Q: The target is a DUF695 domain-containing protein from Oxalobacteraceae, with the sequence: MNQENQSLENQWSRFECVANGESSVIGCMFPGEINVDKAAYPNHVFIGYGYGEEDSGRLPNAEEWAKIDSIERTISGDLKKHDLGLLLFTIANDGYYQWNIYSKFGDKTALTLIETFKNSSTVPKIDVFDYSSSFDSNWNAYEPIREIIRKALGKATG

The starting design is a 66-residue minibinder: MSDSVKLVLILRRRRDEDVEVVPVGDDTVRVYNEDDELEAVYEIYDAEEHKIGDGRYLLELDLERR

The predicted pose of the binder on its target:
């Protein structure tokens, strides 16, 4: 979860979900302050990282969060530098972390970002990544999450 | 304003089977604003999880604001 004060351009809300004894932390970017054309970023790109054991039901510990945050800063930096897309939501659950990006490209964006991880001396070595992409020009995977934020915060639709 | 919303999440699981999620009274979603302040608590009153392929599961939670 991004702890830096980036309030002018990027605003993140957080959900803590406990369901069936399992905890999840969802980070969600509220893009009402970003002038974004959804048609420019029609591809939902998923990048996954195993921080812990499956079926543990646990969230990352402090050391694992630090690694996740380091990777996330690299993802965010590369997306901005190359105008590839927007990181809109993240999920930590049961030993697995996911970055959900809306991008100009599908699999190409994921592969580009992952190659940066493998070649970077500043990003911790990552043993497990997976990825996928699908066309989602209306941002349907993101909008239900944004709807909860909008209702919870009492903000106008943006 | 409606206090009822649906949260839809795509989760990764290594198991290749559906998992029944049965809400209990202390299952919640807590929403924190941009300043990391608790803004809302929702009760989970219905839940469904089903396989969508490639180790992914769709978790649908029906929420009502506490």
């Amino acid at each position: 979860m991004n702890q830096e004060n980036q309030s002018l351009e990027n605003q993140w809300s957080r959900f803590e979900c406990v369901a069936n004894g399992e905890s999840s932390v969802i980070g969600c970017m509220f893009p009402g302050e970003i002038n974004v054309d959804k048609a420019a970023y029609p591809n939902h790109v998923f990048i996954g990282y195993g921080y812990g054991e499956e079926d543990s039901g646990r969230l990352p510990n402090a050391e694992e969060w630090a690694k996740i945050d380091s990777i996330e800063r690299t993802i965010s930096g590369d997306l901005k530098k190359h105008d590839l897309g927007l990181l809109l939501f993240t999920i930590a659950n049961d030993g697995y972390y996911q970055w959900n990006i809306y991008s100009k490209f599908g699999d190409k964006t994921a592969l580009t970002l992952i190659e940066t991880f493998k070649n970077s001396s500043t990003v911790p070595k990552i043993d497990v990544f997976d990825y996928s992409s699908s066309f989602d020009s209306n941002w349907n995977a993101y909008e239900p999450i944004r709807e909860i934020i909008r209702k919870a915060l009492g903000k106008a639709t943006g | 304003m409606s206090d009822s919303v649906k949260l839809v999440l795509i989760l990764r699981r290594r198991r290749d089977e559906d998992v029944e999620v049965v809400p209990v009274g202390d299952d919640t979603v807590r929403v924190y604003n941009e300043d990391d302040e608790l803004e809302a608590v929702y009760e989970i009153y219905d839940a469904e999880e089903h396989k969508i392929g490639d180790g992914r599961y769709l978790l649908e939670l029906d929420l009502e604001r506490r």

A: All structures and outcomes here are computed predictions, with no experimental check behind them.

Q: Round 1 changes the binder's arginine 14 to lysine and aspartate 35 to arginine. What happens?

A: Both sit in loops: Arg14 forms a salt bridge with target Glu54, while Asp35 has no steady contact. The variant ranks about the same, so the starting design remains the running best. Lys14 still touches Glu54 without the bridge, suggesting that this charge pair is dispensable.

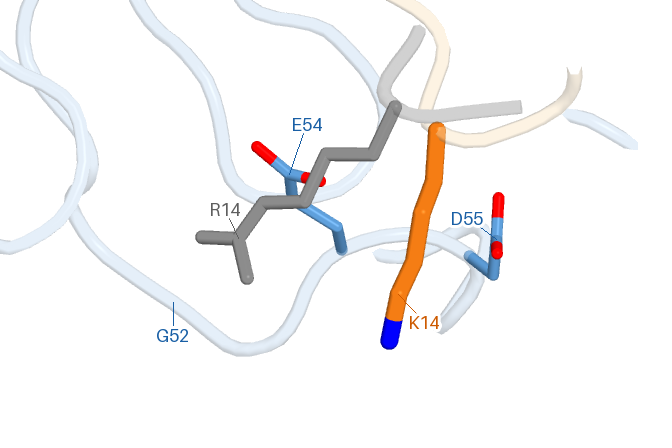
Arginine 14 to lysine near target Glu54 and Asp55, with the old side chain gray, the new one orange and target residues blue. In every panel, a dashed line is a polar contact in that particular model; the description keeps to bonds found in a majority of the models.

Q: What about methionine 1 to leucine and arginine 65 to glutamate in round 2?

A: Met1 has no steady partner; Arg65, on strand 4, hydrogen-bonds to the backbone of target Lys151 and Ala152. The prediction comes out level, and neither change is kept. Neither new residue holds a contact, so those bonds seem to matter little.

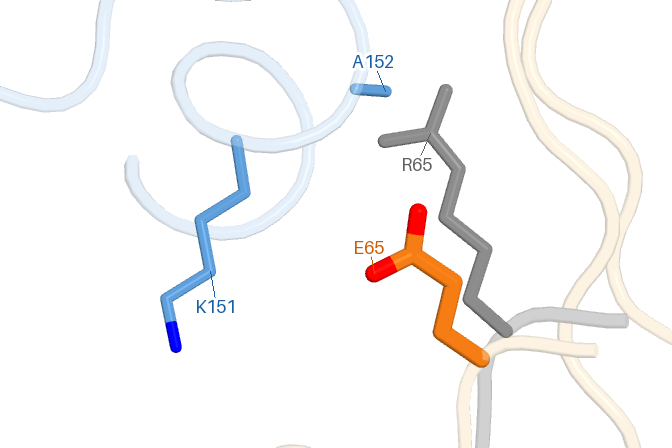
Arginine 65 to glutamate beside target Lys151 and Ala152.

Q: And round 3, with methionine 1 to serine, valine 5 to alanine and arginine 14 to lysine?

A: Met1 is free, Val5 on strand 1 rests against the target's helical Ile148 and Lys151, and Arg14 pairs with target Glu54. This ranks better and becomes the running best. Ser1 and Ala5 only graze the helix, Lys14 touches target Glu54 and Tyr96, and binder Tyr32 gains a backbone hydrogen bond to target Ser13. Smaller side chains may let the binder settle differently, but no single change can take the credit.

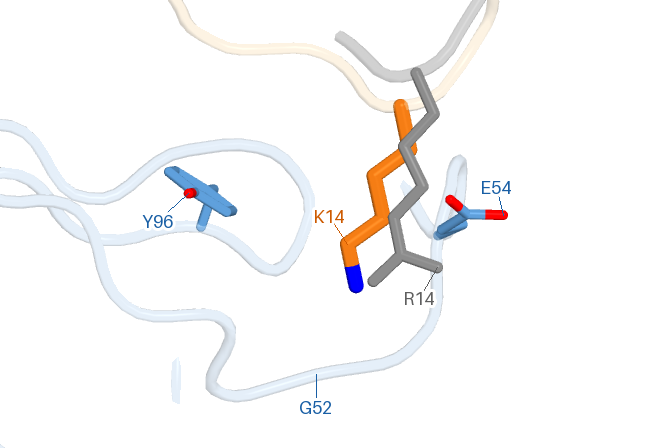
Arginine 14 to lysine with target Glu54 and Tyr96.

Q: Round 4 takes arginine 13 to proline and threonine 28 to serine. How does it fare?

A: Loop residue Arg13 forms salt bridges with target Glu22 and Asp94; Thr28, on strand 2, pairs backbones with target Val18. The variant comes out behind. Ser28 keeps the pairing, but Pro13 has no steady contact, and binder Arg12 loses target Phe46 and Asp130. Proline's rigid backbone may reshape the loop.

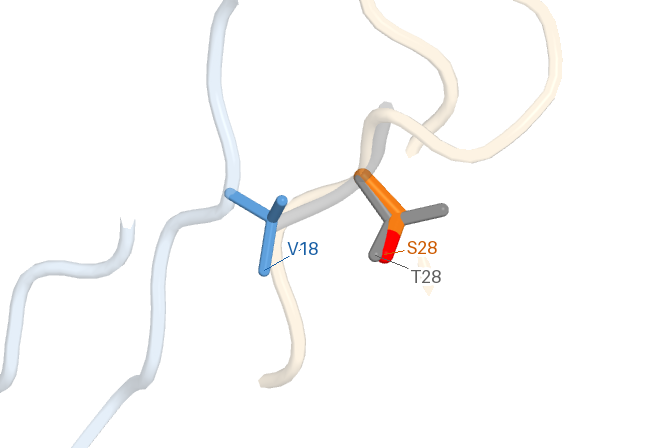
Threonine 28 to serine opposite target Val18.

Q: What comes of leucine 7 to lysine and isoleucine 10 to threonine in round 5?

A: On strand 1, Leu7 lies against target Ile148, and Ile10's backbone bonds to target Gln98. The modelled interaction gets much weaker. Both contacts survive, but Lys7 sits near target Lys151. Repulsion beside a hydrophobic patch is a plausible cause, though Thr10 may contribute.

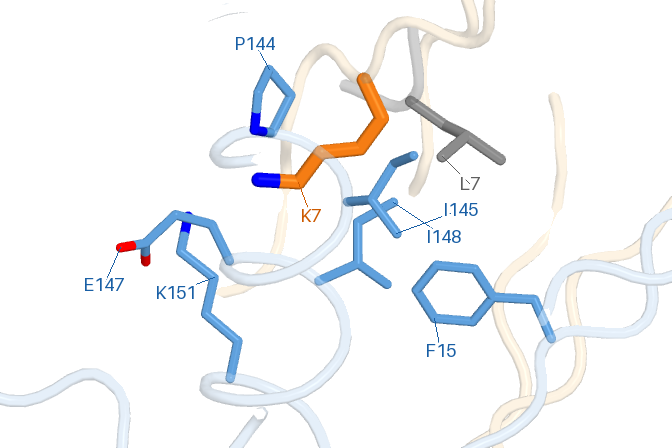
Leucine 7 to lysine near target Ile145, Ile148 and Lys151.

Q: Round 6 combines arginine 13 to histidine, glutamate 34 to arginine and glutamate 39 to arginine. What follows?

A: Arg13 bridges to target Glu22 and Asp94. Loop residue Glu34 bridges to target Lys155 and touches Asn10, Gln11 and Pro31, while Glu39 on strand 3 meets target Leu153. The ranking hardly moves, and the running best stays. Those bridges disappear, while Arg39 adds a hydrogen bond to the Leu153 backbone. Either the bridges matter little or new contacts offset them.

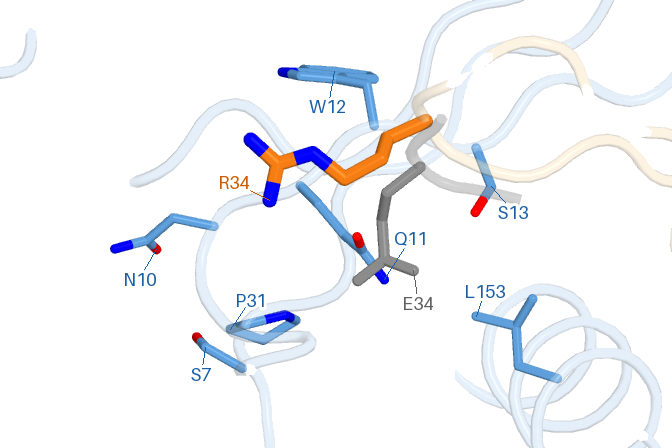
Glutamate 34 to arginine near target Asn10, Gln11 and Pro31.

Q: How about round 7: threonine 28 to aspartate, arginine 30 to methionine and isoleucine 44 to phenylalanine?

A: Thr28 and Arg30 pair backbones with target Val18 and Glu16, and Ile44 on strand 3 touches target Ala19. The calculation strongly disfavors this variant and cannot place it reliably. Aspartate is a poor strand former and phenylalanine could crowd Ala19, but both explanations are conjecture.

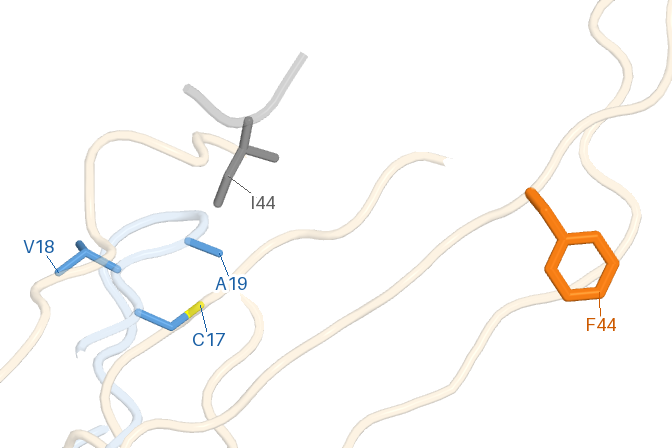
Isoleucine 44 to phenylalanine, overlaid on the earlier pose, with target Val18 and Ala19.

Q: Round 8 has glutamate 34 to leucine, arginine 56 to proline and arginine 65 to threonine. Where does it rank?

A: Glu34 bridges to target Lys155, Arg56 has no steady partner here, and Arg65 bonds to target Ala152's backbone. It ranks far worse, with no dependable binding geometry. Proline lacks a backbone hydrogen-bond donor, so it may disrupt the binder's own sheet at strand 4.

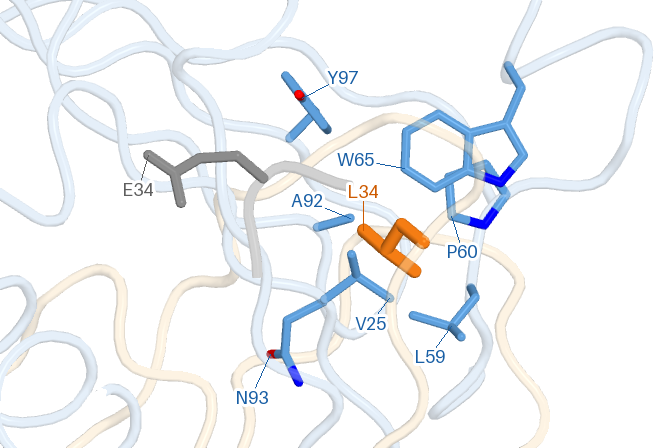
Glutamate 34 to leucine, superimposed on the earlier pose, with target Leu59, Trp65 and Tyr97.

Q: And aspartate 27 to glutamate, glutamate 34 to arginine and arginine 65 to lysine in round 9?

A: Loop residue Asp27 touches target Val18 and Ala19 and bonds to the Asn20 backbone; Glu34 and Arg65 reach target Lys155 and Ala152. The variant falls far behind, its placement uncertain. Since Arg34 and another change at 65 are tolerated in earlier rounds, suspicion falls on the longer side chain at 27.

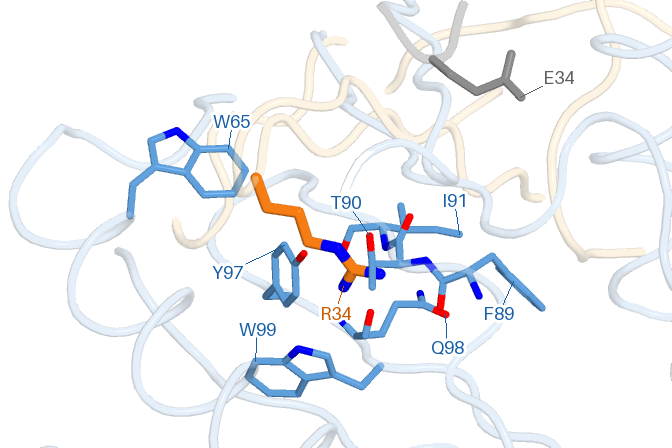
Glutamate 34 to arginine, laid over the earlier pose, with target Phe89, Ile91 and Trp99.

Q: What do arginine 12 to methionine, valine 29 to tyrosine and tyrosine 32 to glutamine do in round 10?

A: Arg12 contacts target Phe46, Tyr96 and Asp130. On strand 2, Val29 nestles against target Phe15 and Cys17, and Tyr32 lies across and hydrogen-bonds to target Arg14 and Glu16. The modelled interface deteriorates sharply, leaving no trustworthy arrangement. Three well-connected residues change together, so their effects cannot be separated.

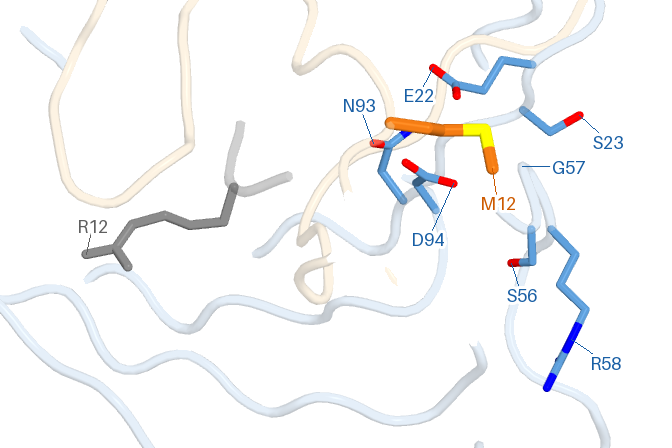
Arginine 12 to methionine, overlaid on the earlier pose, with target Glu22, Asn93 and Asp94.

Q: Round 11 brings valine 22 to isoleucine, aspartate 27 to arginine and arginine 30 to leucine. What is the result?

A: Loop residue Val22 brushes target Asn20, Asp27 bonds to that residue's backbone, and Arg30 pairs with target Glu16. This ranks much worse. Ile22 stays marginal and Leu30 keeps the backbone pairing, but Arg27 loses the Asn20 bond, which may help position the start of strand 2.

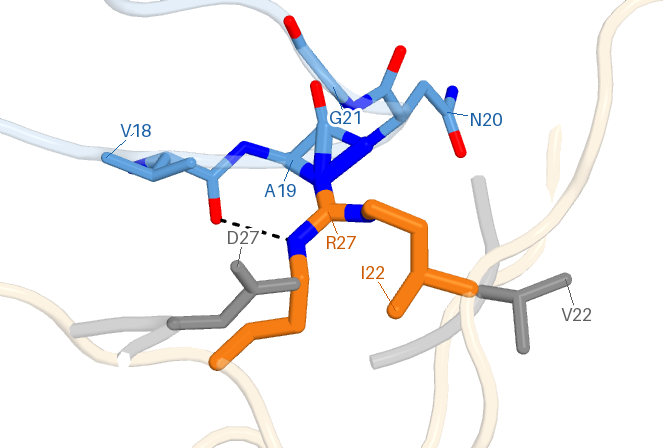
Aspartate 27 to arginine and valine 22 to isoleucine beside target Val18, Ala19 and Asn20.

Q: What of round 12, with asparagine 33 to glutamine, glutamate 34 to tyrosine and isoleucine 44 to valine?

A: Asn33 skims target Trp12, Ser13 and Leu153, Glu34 bridges to target Lys155, and Ile44 covers target Ala19. The variant is heavily disfavored and has no reliable docking, so contacts cannot explain the drop.

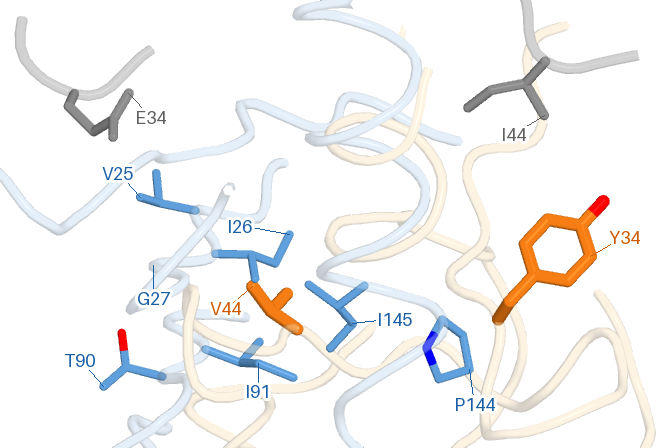
Glutamate 34 to tyrosine and isoleucine 44 to valine, superimposed on the earlier pose, with target Ile26, Ile91 and Ile145.

Q: Round 13 changes arginine 13 to lysine, valine 31 to proline and glutamate 34 to leucine. How does that compare?

A: Arg13 and Glu34 make their salt bridges, and Val31 sits against target Phe15, Ile149 and Ala152. The design comes out far behind, without a credible placement. A proline between binder residues 30 and 32 probably distorts their pairing with the target's strand, though it is not tested alone.

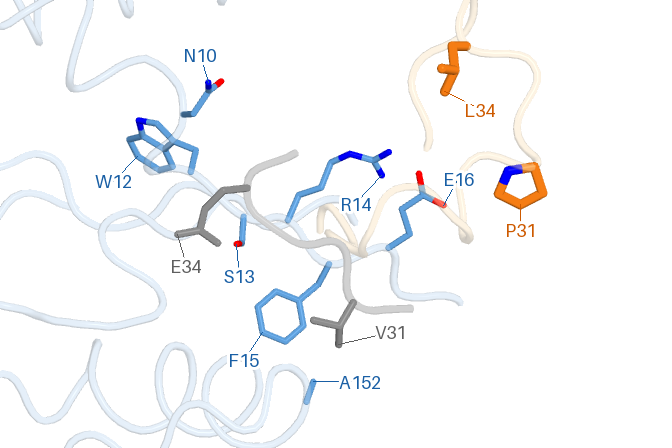
Valine 31 to proline and glutamate 34 to leucine, laid over the earlier pose, with target Trp12, Phe15 and Ala152.

Q: And round 14: lysine 14 to leucine, aspartate 27 to threonine and aspartate 35 to tyrosine?

A: Lys14 touches target Glu54 and Tyr96, Asp27 bonds to target Asn20, and Asp35 grazes target Asn10. The modelled interaction gets weaker. Leu14 keeps only Glu54, Thr27 keeps only target Ala19, and Tyr35 stays peripheral. The missing Asn20 bond is again a possible cause.

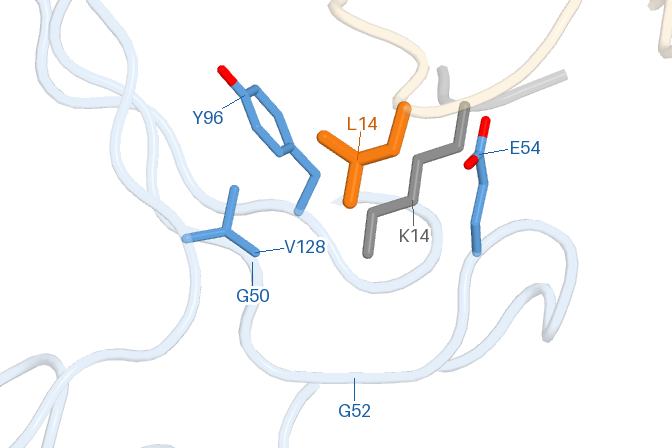
Lysine 14 to leucine near target Glu54 and Tyr96.

Q: How do leucine 11 to serine and glutamate 34 to threonine fare in round 15?

A: Leu11 on strand 1 leans on target Ile91, and Glu34 bridges to target Lys155. The pair ranks worse. Ser11 merely brushes target Gln98, while Thr34 touches target Gln11, Trp12 and Pro31. Lost hydrophobic contact seems the likelier cost, since round 6 tolerates losing the bridge.

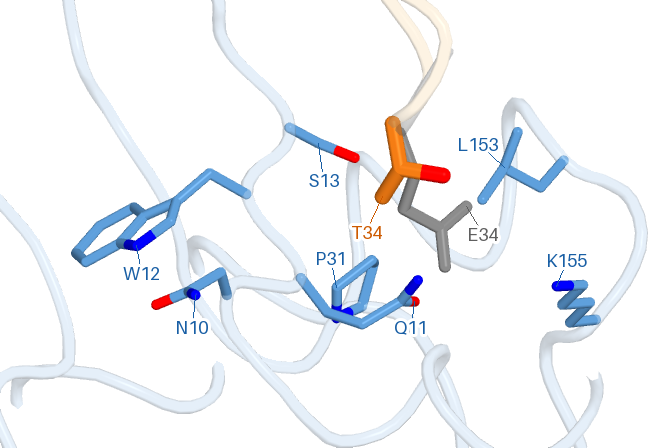
Glutamate 34 to threonine with target Gln11, Trp12, Pro31 and Lys155.

Q: Round 16 takes aspartate 26 to glutamate and glutamate 34 to proline. What happens?

A: Loop residue Asp26 has no steady contact; Glu34 meets target Asn10, Gln11, Pro31 and Lys155. The calculation favors this variant, which becomes the running best. Glu26 stays free, Pro34 rests against target Gln11 and Trp12, and binder Asp3 takes over the Lys155 salt bridge. Proline may steady the loop after strand 2, although Glu26 could also contribute.

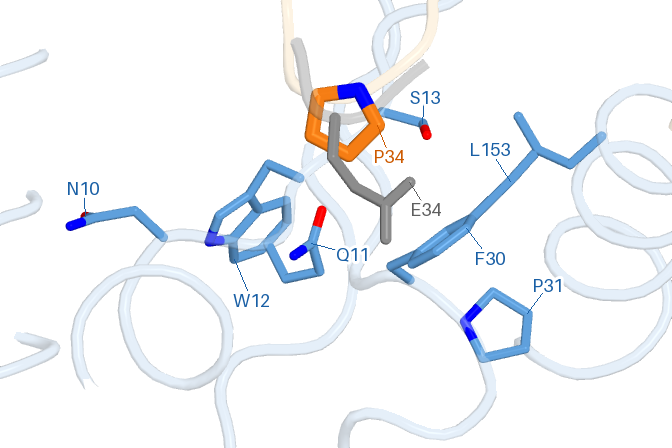
Glutamate 34 to proline beside target Gln11 and Trp12.

Q: What about valine 19 to glutamine, aspartate 27 to asparagine and aspartate 35 to arginine in round 17?

A: Of these loop residues, only Asp27 steadily contacts the target, at Val18, Ala19 and Asn20. The variant ranks far worse and cannot be placed with confidence. Arg35 is tolerated in round 1, so aspartate's charge at 27 may matter, though Gln19 cannot be excluded.

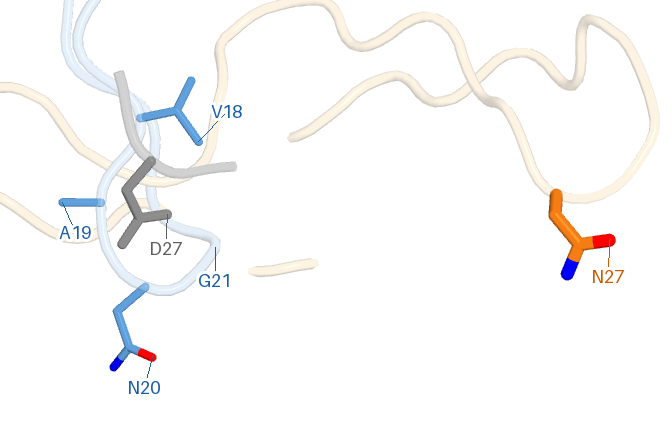
Aspartate 27 to asparagine, overlaid on the earlier pose, with target Val18, Ala19 and Asn20.

Q: Round 18 combines valine 8 to isoleucine, arginine 13 to glutamate and arginine 65 to lysine. Where does it land?

A: Val8 grazes target Ile145, Arg13 bridges to target Glu22, and Arg65 bonds to target Ala152 while close to the like-charged Lys155. The modelled interface improves, and all three changes are kept. Ile8 remains marginal, Glu13 has no steady partner, and Lys65 touches Lys155. Binder Arg12 trades its bridge with target Asp130 for Glu54, and binder Lys14 gains one with Glu22. Rearranged charge pairs and eased repulsion may explain the gain, though Lys65 also appears in the disfavored round 9.

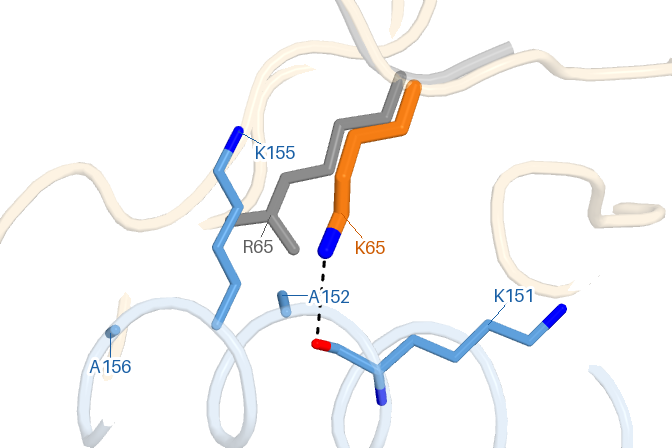
Arginine 65 to lysine near target Ala152 and Lys155.

Q: Which design is best overall?

A: The round 18 design, which carries the changes from rounds 3, 16 and 18. It ranks far better than the start, with a confidently predicted interface: SSDSAKLILILREKRDEDVEVVPVGEDTVRVYNPDDELEAVYEIYDAEEHKIGDGRYLLELDLEKR

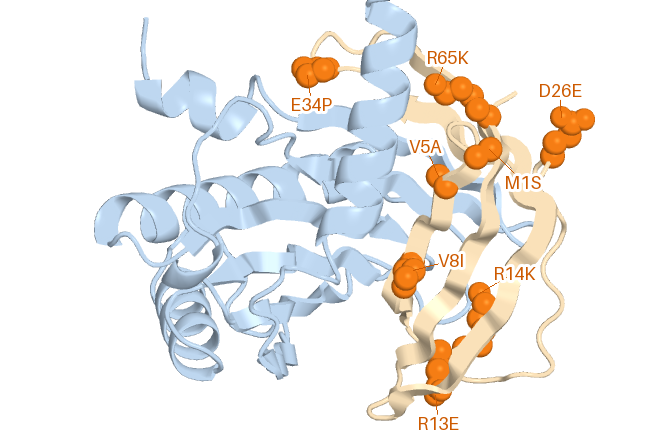
The whole final complex, with the target pale blue, the binder pale orange and side chains that differ from the start as orange spheres.

Q: What does this target want from a binder?

A: The predictions favor extending the target's sheet, with the backbones of binder residues 28, 30 and 32 paired to target Val18, Glu16 and Arg14. Tyr32 adds aromatic packing and a hydrogen bond. Aspartate appears preferred at binder position 27, where it bonds to the target's backbone: every design replacing it ranks worse, though always alongside other changes.

They also favor hydrophobic side chains around that pairing: binder Val29 and Val31 on target Phe15, Ala5 and Leu7 on target Ile148, Leu9 on target Ile26 and Ile91, Leu11 nearby, and Ile44 on target Ala19. Positive binder residues at 12, 14 and 15 suit the target's acidic Glu22, Glu54 and Asp94, whereas positions 13 and 34 need no salt bridge, and proline fits the loop at 34.

As far as combined changes can show, the calculation disfavors proline within the binder's strands or at 13, a positive charge at 7, a small polar residue at 11, and bulky aromatics at 29 or 44.